# Side-chain substitutions in a minibinder against a periplasmic heavy metal sensor

The periplasmic heavy metal sensor from Gammaproteobacteria poses a problem of mixed chemistry. Its largely helical binding site interleaves nonpolar side chains with lysines and arginines, so a partner must cover greasy surface while accommodating positive charge. The starting design is a three-helix minibinder of 74 residues.

Target sequence: MLYEKILIALASLSISSFAIANYEESFFSSEKLEKKISRMEHILDLNYDQKTNIKEIFDASTKEIKENFNELMIIKKKMMNLNPNNIDYDSEIKSLSLVLGKHISEQAIIHGSLRKLIFNELTEDQRELMNKRFDERDQRSIKRKLRKKVSNLNKNRDRKF

Starting binder sequence: SSEEAALIATIEMMIAHIEFQAAMQLDPDDEEERRDIDKAIDSLFEYAQEVIDNHPELSDEIMSLLRDLAESFN

All structures and binding outcomes described here come from computation, not from measurement. Each round applies two substitutions to the incumbent, the best design so far. Substituted residues belong to the binder, and the partners they contact belong to the target.

## 1. Asp42→Tyr and Ala70→Val

Asp42, in helix 2, forms salt bridges with target Lys145 and Lys149, while Ala70, in helix 3, rests on Leu146. Predicted affinity is essentially unchanged, and the starting design remains the incumbent. Tyr42 only grazes Lys149, and Val70 adds contact with Lys143 and Arg147. A new salt bridge from binder Asp38 to Lys145 may offset the lost ones.

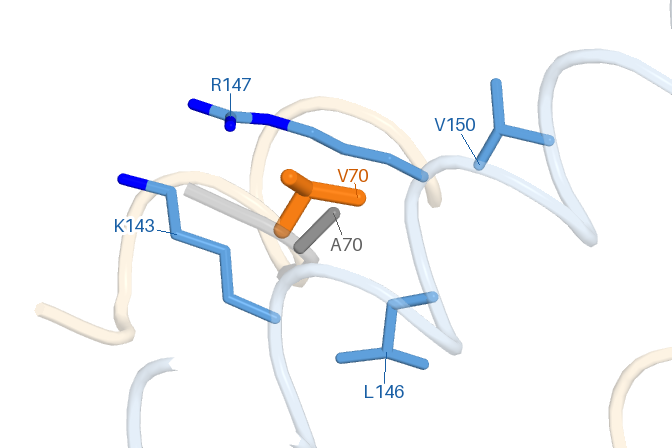
Ala70→Val beside target Lys143, Leu146, Arg147 and Val150, with the old side chain gray, the new one orange and target residues blue. The close-ups each come from a single predicted structure, whose polar contacts are dashed; the text follows the consensus of the predictions, so the two can differ.

## 2. Leu26→Ile and Asp42→Glu

Leu26, in the loop after helix 1, lies against target Met40, Ile43, Met130 and Phe134; Asp42 pairs with the two lysines. The changes are computed to be neutral and are not kept. Glu42 preserves both salt bridges. Ile26 reaches only Met40 and Ile43, so partial coverage of this nonpolar patch appears tolerable.

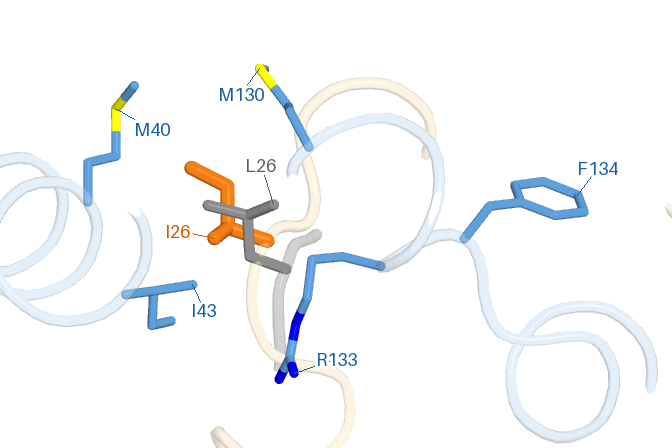
Leu26→Ile with target Met40, Ile43, Met130 and Phe134.

## 3. Phe20→Trp and Pro28→Asn

Phe20, in helix 1, contacts target His111, Leu114 and Arg115, and the loop residue Pro28 meets Arg137. Little effect on binding is expected, so the incumbent stands. Trp20 trades Arg115 for Phe58, and Asn28 still meets Arg137, suggesting that both exchange comparable surface.

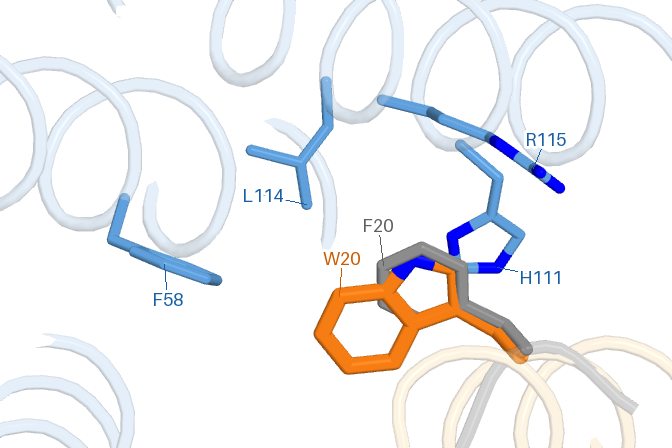
Phe20→Trp among target Phe58, His111, Leu114 and Arg115.

## 4. Ala6→Ser and Arg67→Gln

Ala6, in helix 1, touches target Met79, while Arg67, in helix 3, sits near the like charge of Arg157. Predicted affinity stays level, and neither substitution is retained. The still-small Ser6 contacts Lys76, and Gln67 brushes Val150. The repulsion between the arginines may have cost little.

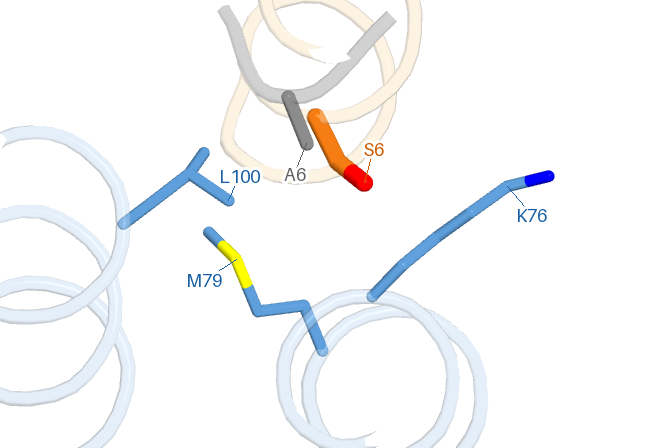
Ala6→Ser near target Lys76, Met79 and Leu100.

## 5. Ala9→Thr and Asp42→Ala

Ala9, in helix 1, nestles against target Leu100 and Ile104, and Asp42 bridges Lys145 and Lys149. Predicted affinity is lower, and the pair is dropped. Thr9 keeps only Ile104, Ala42 has no lasting partner, and binder Met13 loses Phe69 and Leu72. Since Tyr42 gave up the same salt bridges without a net penalty, a branched threonine fitting poorly may contribute, although the two effects cannot be separated.

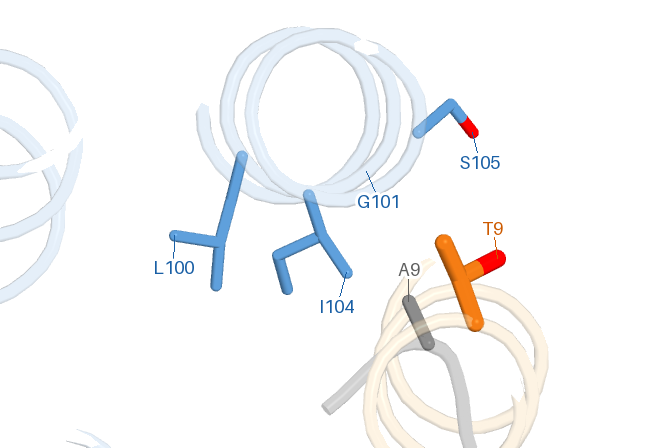
Ala9→Thr beside target Leu100, Gly101 and Ile104.

## 6. Met13→Tyr and Asp53→Glu

Met13, in helix 1, fits among target Phe69, Leu72 and Gln107; Asp53, in helix 2, pairs with Lys160. The combination is computed to be unfavorable and is discarded. Glu53 keeps its salt bridge, but Tyr13 finds no stable contact and the binder shifts on the target. The rigid, polar-tipped ring probably cannot settle where flexible methionine does.

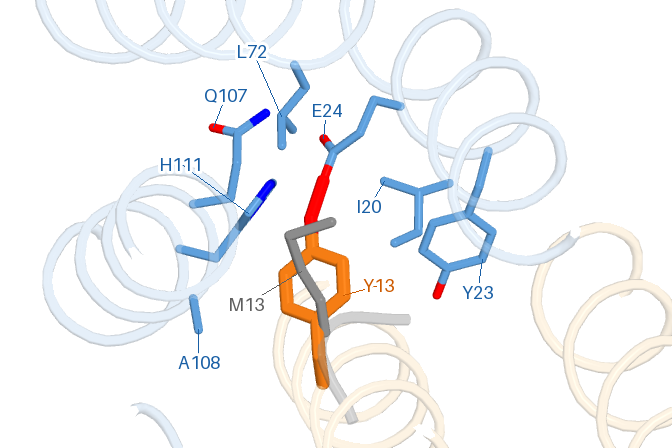
Met13→Tyr with target Tyr23, Leu72, Gln107 and His111.

## 7. Glu50→Met and Met63→Phe

Glu50, in helix 2, hydrogen-bonds to the backbone of target Ser16. Met63, in helix 3, spans Val150, Leu153, Asn154 and Arg157. Together the substitutions are expected to hurt binding, and the incumbent stays. Met50 touches Ala11 but forfeits the hydrogen bond, while Phe63 retains only Val150 and Asn154. The missing polar anchor or an awkward fit of the ring could be responsible.

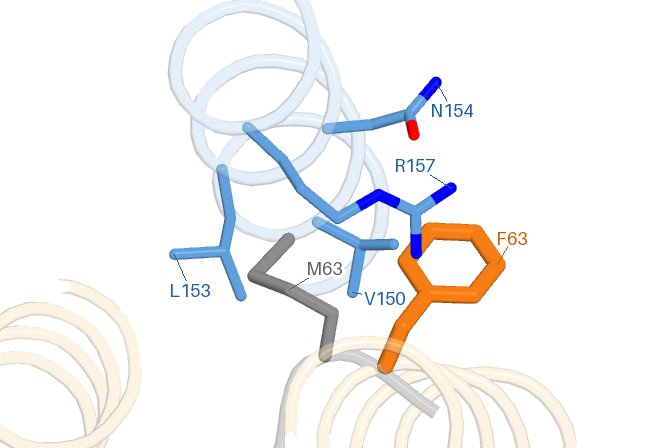
Met63→Phe facing target Val150, Leu153, Asn154 and Arg157.

## 8. His17→Ala and Glu33→Lys

His17, in helix 1, lies against target Tyr23, Ser26 and Phe27 and hydrogen-bonds to the serine. Glu33, in helix 2, forms salt bridges with Lys36 and Arg39. The variant has lower predicted affinity and is set aside. Ala17 keeps only Phe27, and Lys33 has no persistent partner. Both are plausible liabilities, since one removes a hydrogen-bonding ring and the other brings positive charge to a basic patch.

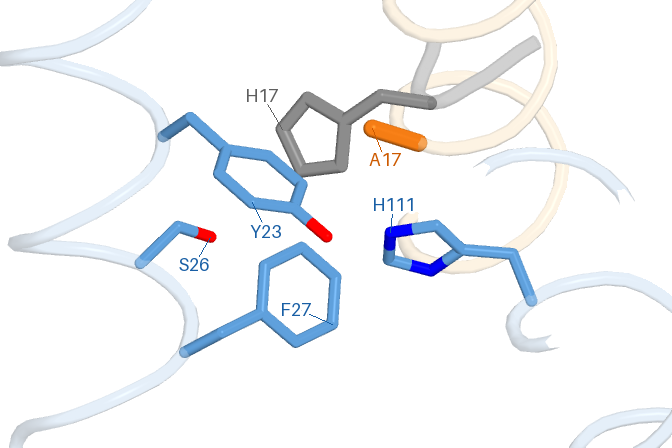
His17→Ala near target Tyr23, Ser26 and Phe27.

## 9. Gln25→Val and Tyr47→Gln

The backbone of loop residue Gln25 hydrogen-bonds to target Arg137, while Tyr47, in helix 2, touches Ser16 and hydrogen-bonds to Lys76. Modelled affinity hardly moves, leaving the incumbent in place. Val25 meets Phe134, and Gln47 contacts Ile15 and bonds to the backbone of Ser14 and Ser16. These contacts apparently compensate for those surrendered.

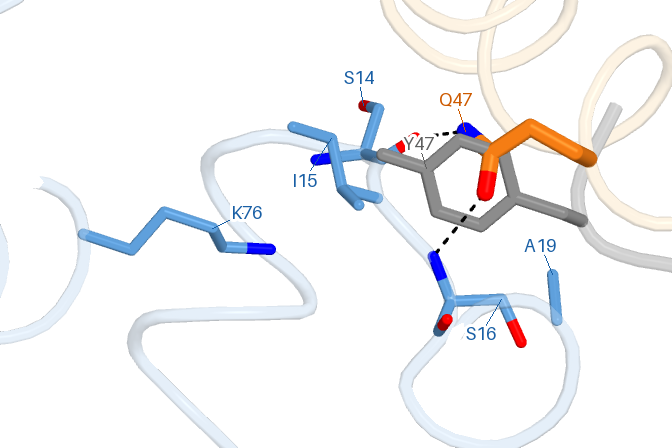
Tyr47→Gln with target Ser14, Ile15, Ser16 and Lys76.

## 10. Pro28→Tyr and Gln49→Phe

Pro28 meets target Arg137, and Gln49, in helix 2, rests on Leu153 and hydrogen-bonds to Asn156. The pair is expected neither to help nor to hurt binding and is not adopted. Tyr28 keeps Arg137, as asparagine did. Phe49 keeps Leu153 without the hydrogen bond, which therefore seems dispensable.

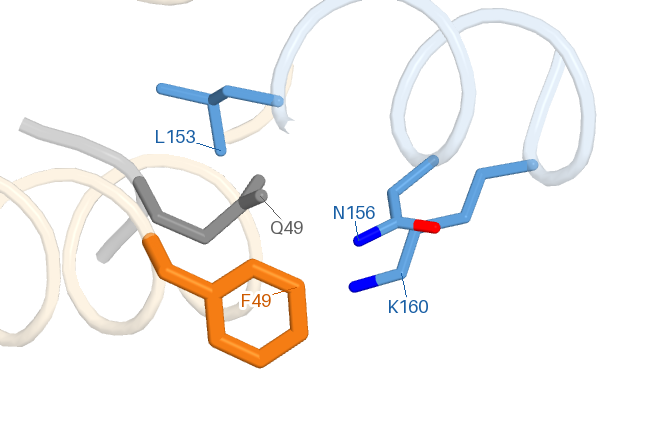
Gln49→Phe beside target Leu153, Asn156 and Lys160.

## 11. Ala23→Ser and Asp42→Glu

Ala23, late in helix 1, hydrogen-bonds through its backbone to target Arg137, and Asp42 pairs with Lys145 and Lys149. Predicted affinity is about the same, so the incumbent is unchanged. Ser23 only skims Arg115 and Phe134. Glu42 again maintains both salt bridges, presumably because flexible lysines accommodate either acid.

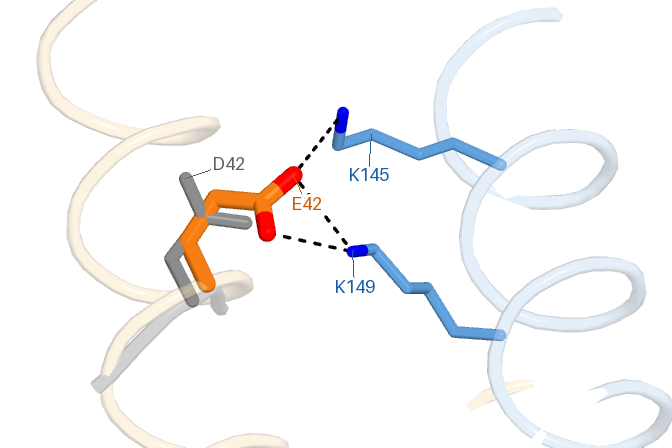
Asp42→Glu with target Lys145 and Lys149.

## 12. Ala6→Arg and Ala48→Phe

Ala6 touches target Met79, while Ala48, in helix 2, scarcely reaches Leu153. These substitutions are computed to be unfavorable for binding and are rejected. Arg6 contacts Leu100 instead, Phe48 settles against Leu153, and other helix 1 contacts with Phe69 and Tyr23 disappear. Added bulk at either position may disturb how the helices sit.

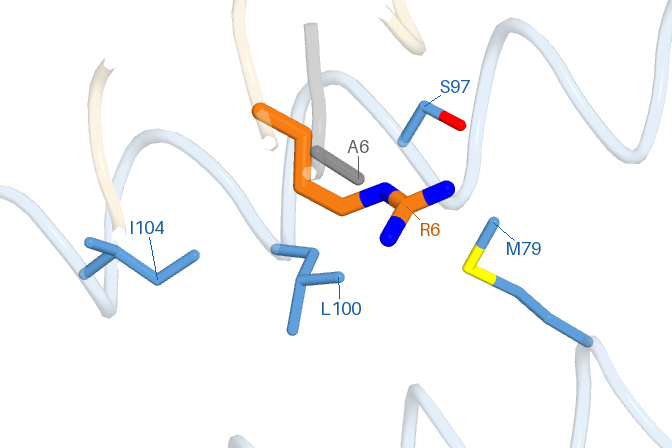
Ala6→Arg near target Met79, Leu100 and Ile104.

## 13. Met13→Leu and Met63→Ser

Met13 contacts target Phe69, Leu72 and Gln107, and Met63 covers Val150, Leu153, Asn154 and Arg157. There is no clear change in predicted affinity, and the incumbent holds. Leu13 lies against Ile104, Gln107 and Ala108, staying engaged where tyrosine did not. Ser63 hydrogen-bonds to Asn154. Broad packing at position 63 thus appears optional, so its loss alone is unlikely to explain round 7.

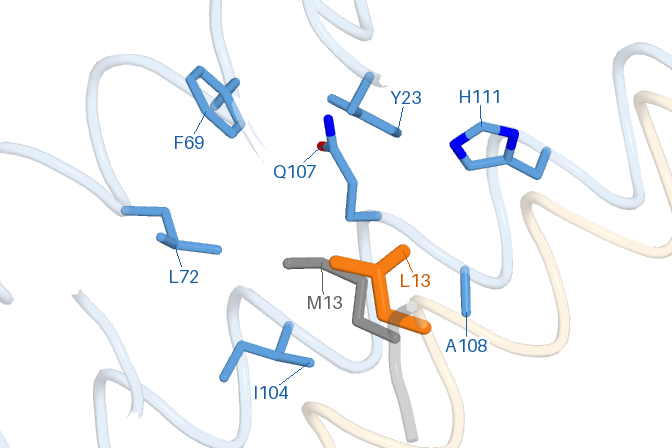
Met13→Leu among target Phe69, Leu72, Ile104, Gln107 and Ala108.

## 14. Ala6→Lys and Ala70→Pro

Ala6 rests on target Met79 and Ala70 on Leu146. Predicted affinity comes out lower, and both are left behind. Lys6 turns to Leu100, as arginine did, suggesting that long cationic side chains suit this nonpolar spot less than alanine or serine. Pro70 adds Arg147 and Val150, but proline lacks the amide hydrogen that supports a helix and may share the blame.

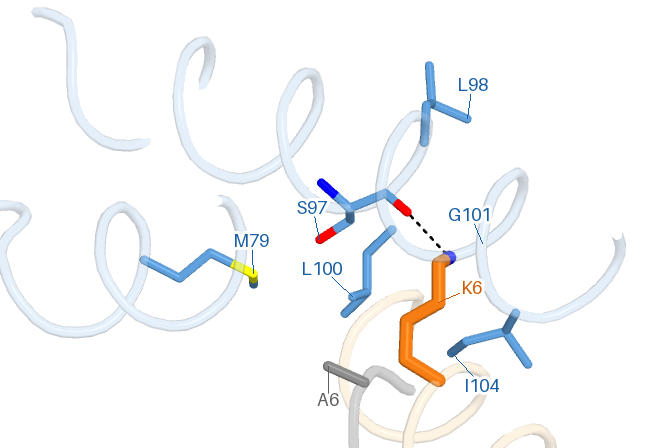
Ala6→Lys near target Met79, Leu100 and Ile104.

## 15. Ser59→Gln and Arg67→Gln

Ser59, in helix 3, hydrogen-bonds to target Arg157 through both side chain and backbone, and Arg67 lies near the same arginine. The computed effect is negligible, and the starting design carries on. Gln59 touches Arg157 without those bonds, while Gln67 brushes Val150. As in round 4, removing the like charge brings no evident net benefit.

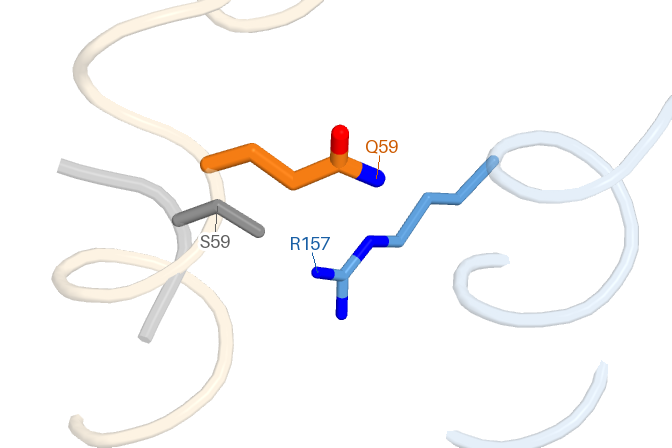
Ser59→Gln beside target Arg157.

## 16. Leu26→Phe and Ala40→Ser

Leu26 occupies the patch formed by target Met40, Ile43, Met130 and Phe134, while Ala40, in helix 2, has no consistent partner. Predicted affinity is higher, and this variant becomes the incumbent. Phe26 contacts Lys36, Met40, Met130 and Phe134, and its backbone hydrogen-bonds to Arg133, which also gains a salt bridge from binder Asp27. Ser40 lightly touches target Ser26. An aromatic ring plausibly fills this methionine-rich patch better than leucine or isoleucine, though a contribution from the serine cannot be excluded.

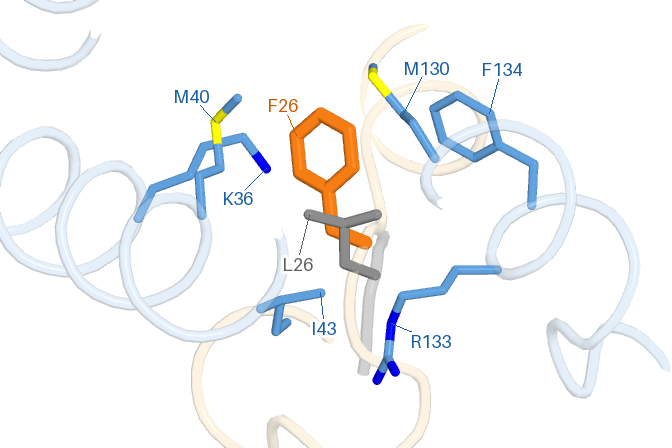
Leu26→Phe with target Lys36, Met40, Met130, Arg133 and Phe134.

## 17. Gln21→Met and Ala23→Asp

In the new incumbent, Gln21 of helix 1 grazes target Ser26, and Ala23 makes only slight contact with Phe134 and Arg137. The pair is expected to help binding and is carried forward. Met21 still only grazes Ser26, while the backbone of Asp23 hydrogen-bonds to Arg137. Binder Phe20 gains Phe28 and Ile65, and Ser40 now hydrogen-bonds to target Ser26, although the Asp27 salt bridge is lost. An acid may suit these basic surroundings better than alanine or serine, but the direct contacts do not fully explain the gain or assign it to either substitution.

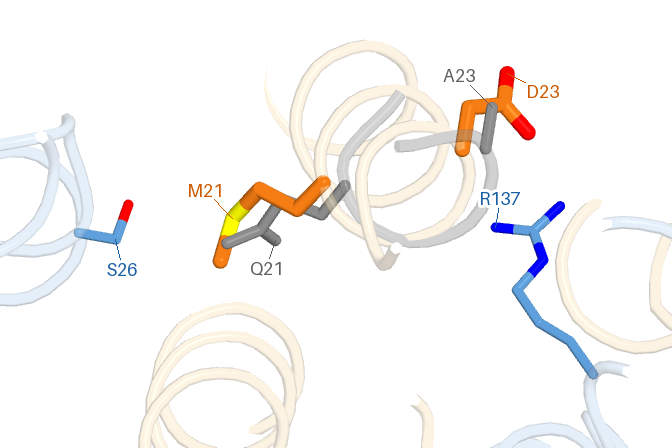
Ala23→Asp and Gln21→Met with target Ser26 and Arg137.

## What the predictions favor

The best design overall carries Gln21→Met, Ala23→Asp, Leu26→Phe and Ala40→Ser. Its predicted affinity is far higher than that of the starting design, and its interface is modelled with confidence.

Final binder sequence: SSEEAALIATIEMMIAHIEFMADMQFDPDDEEERRDIDKSIDSLFEYAQEVIDNHPELSDEIMSLLRDLAESFN

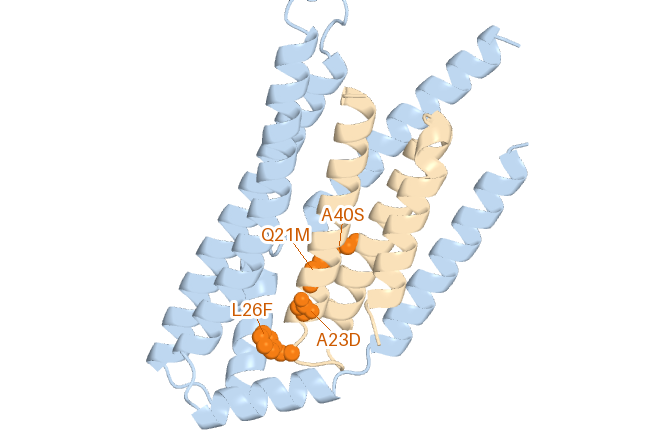
The final complex, with the target pale blue, the binder pale orange and side chains that differ from the start as orange spheres.

Along helix 1, the predictions favor small residues at positions 6 and 9, methionine or leucine at 13, histidine at 17 near target Tyr23 and Ser26, and an aromatic ring at 20 against His111 and Leu114. They also favor phenylalanine at 26, against Met40, Met130 and Phe134, paired with serine at 40, and methionine at 21 paired with aspartate at 23.

Binder Ile41, Phe45, Leu69 and Phe73, never varied, supply nonpolar cover around target Leu146. Acids at 30, 32, 33, 36, 42, 53, 60 and 71 meet the target's lysines and arginines, although the one at 42 appears replaceable.

The substitutions to avoid, each seen only as half of a pair computed to be unfavorable, are chiefly long cations at 6, threonine at 9, tyrosine at 13, alanine at 17, charge reversal at 33, methionine at 50, phenylalanine at 48 or 63, and proline at 70.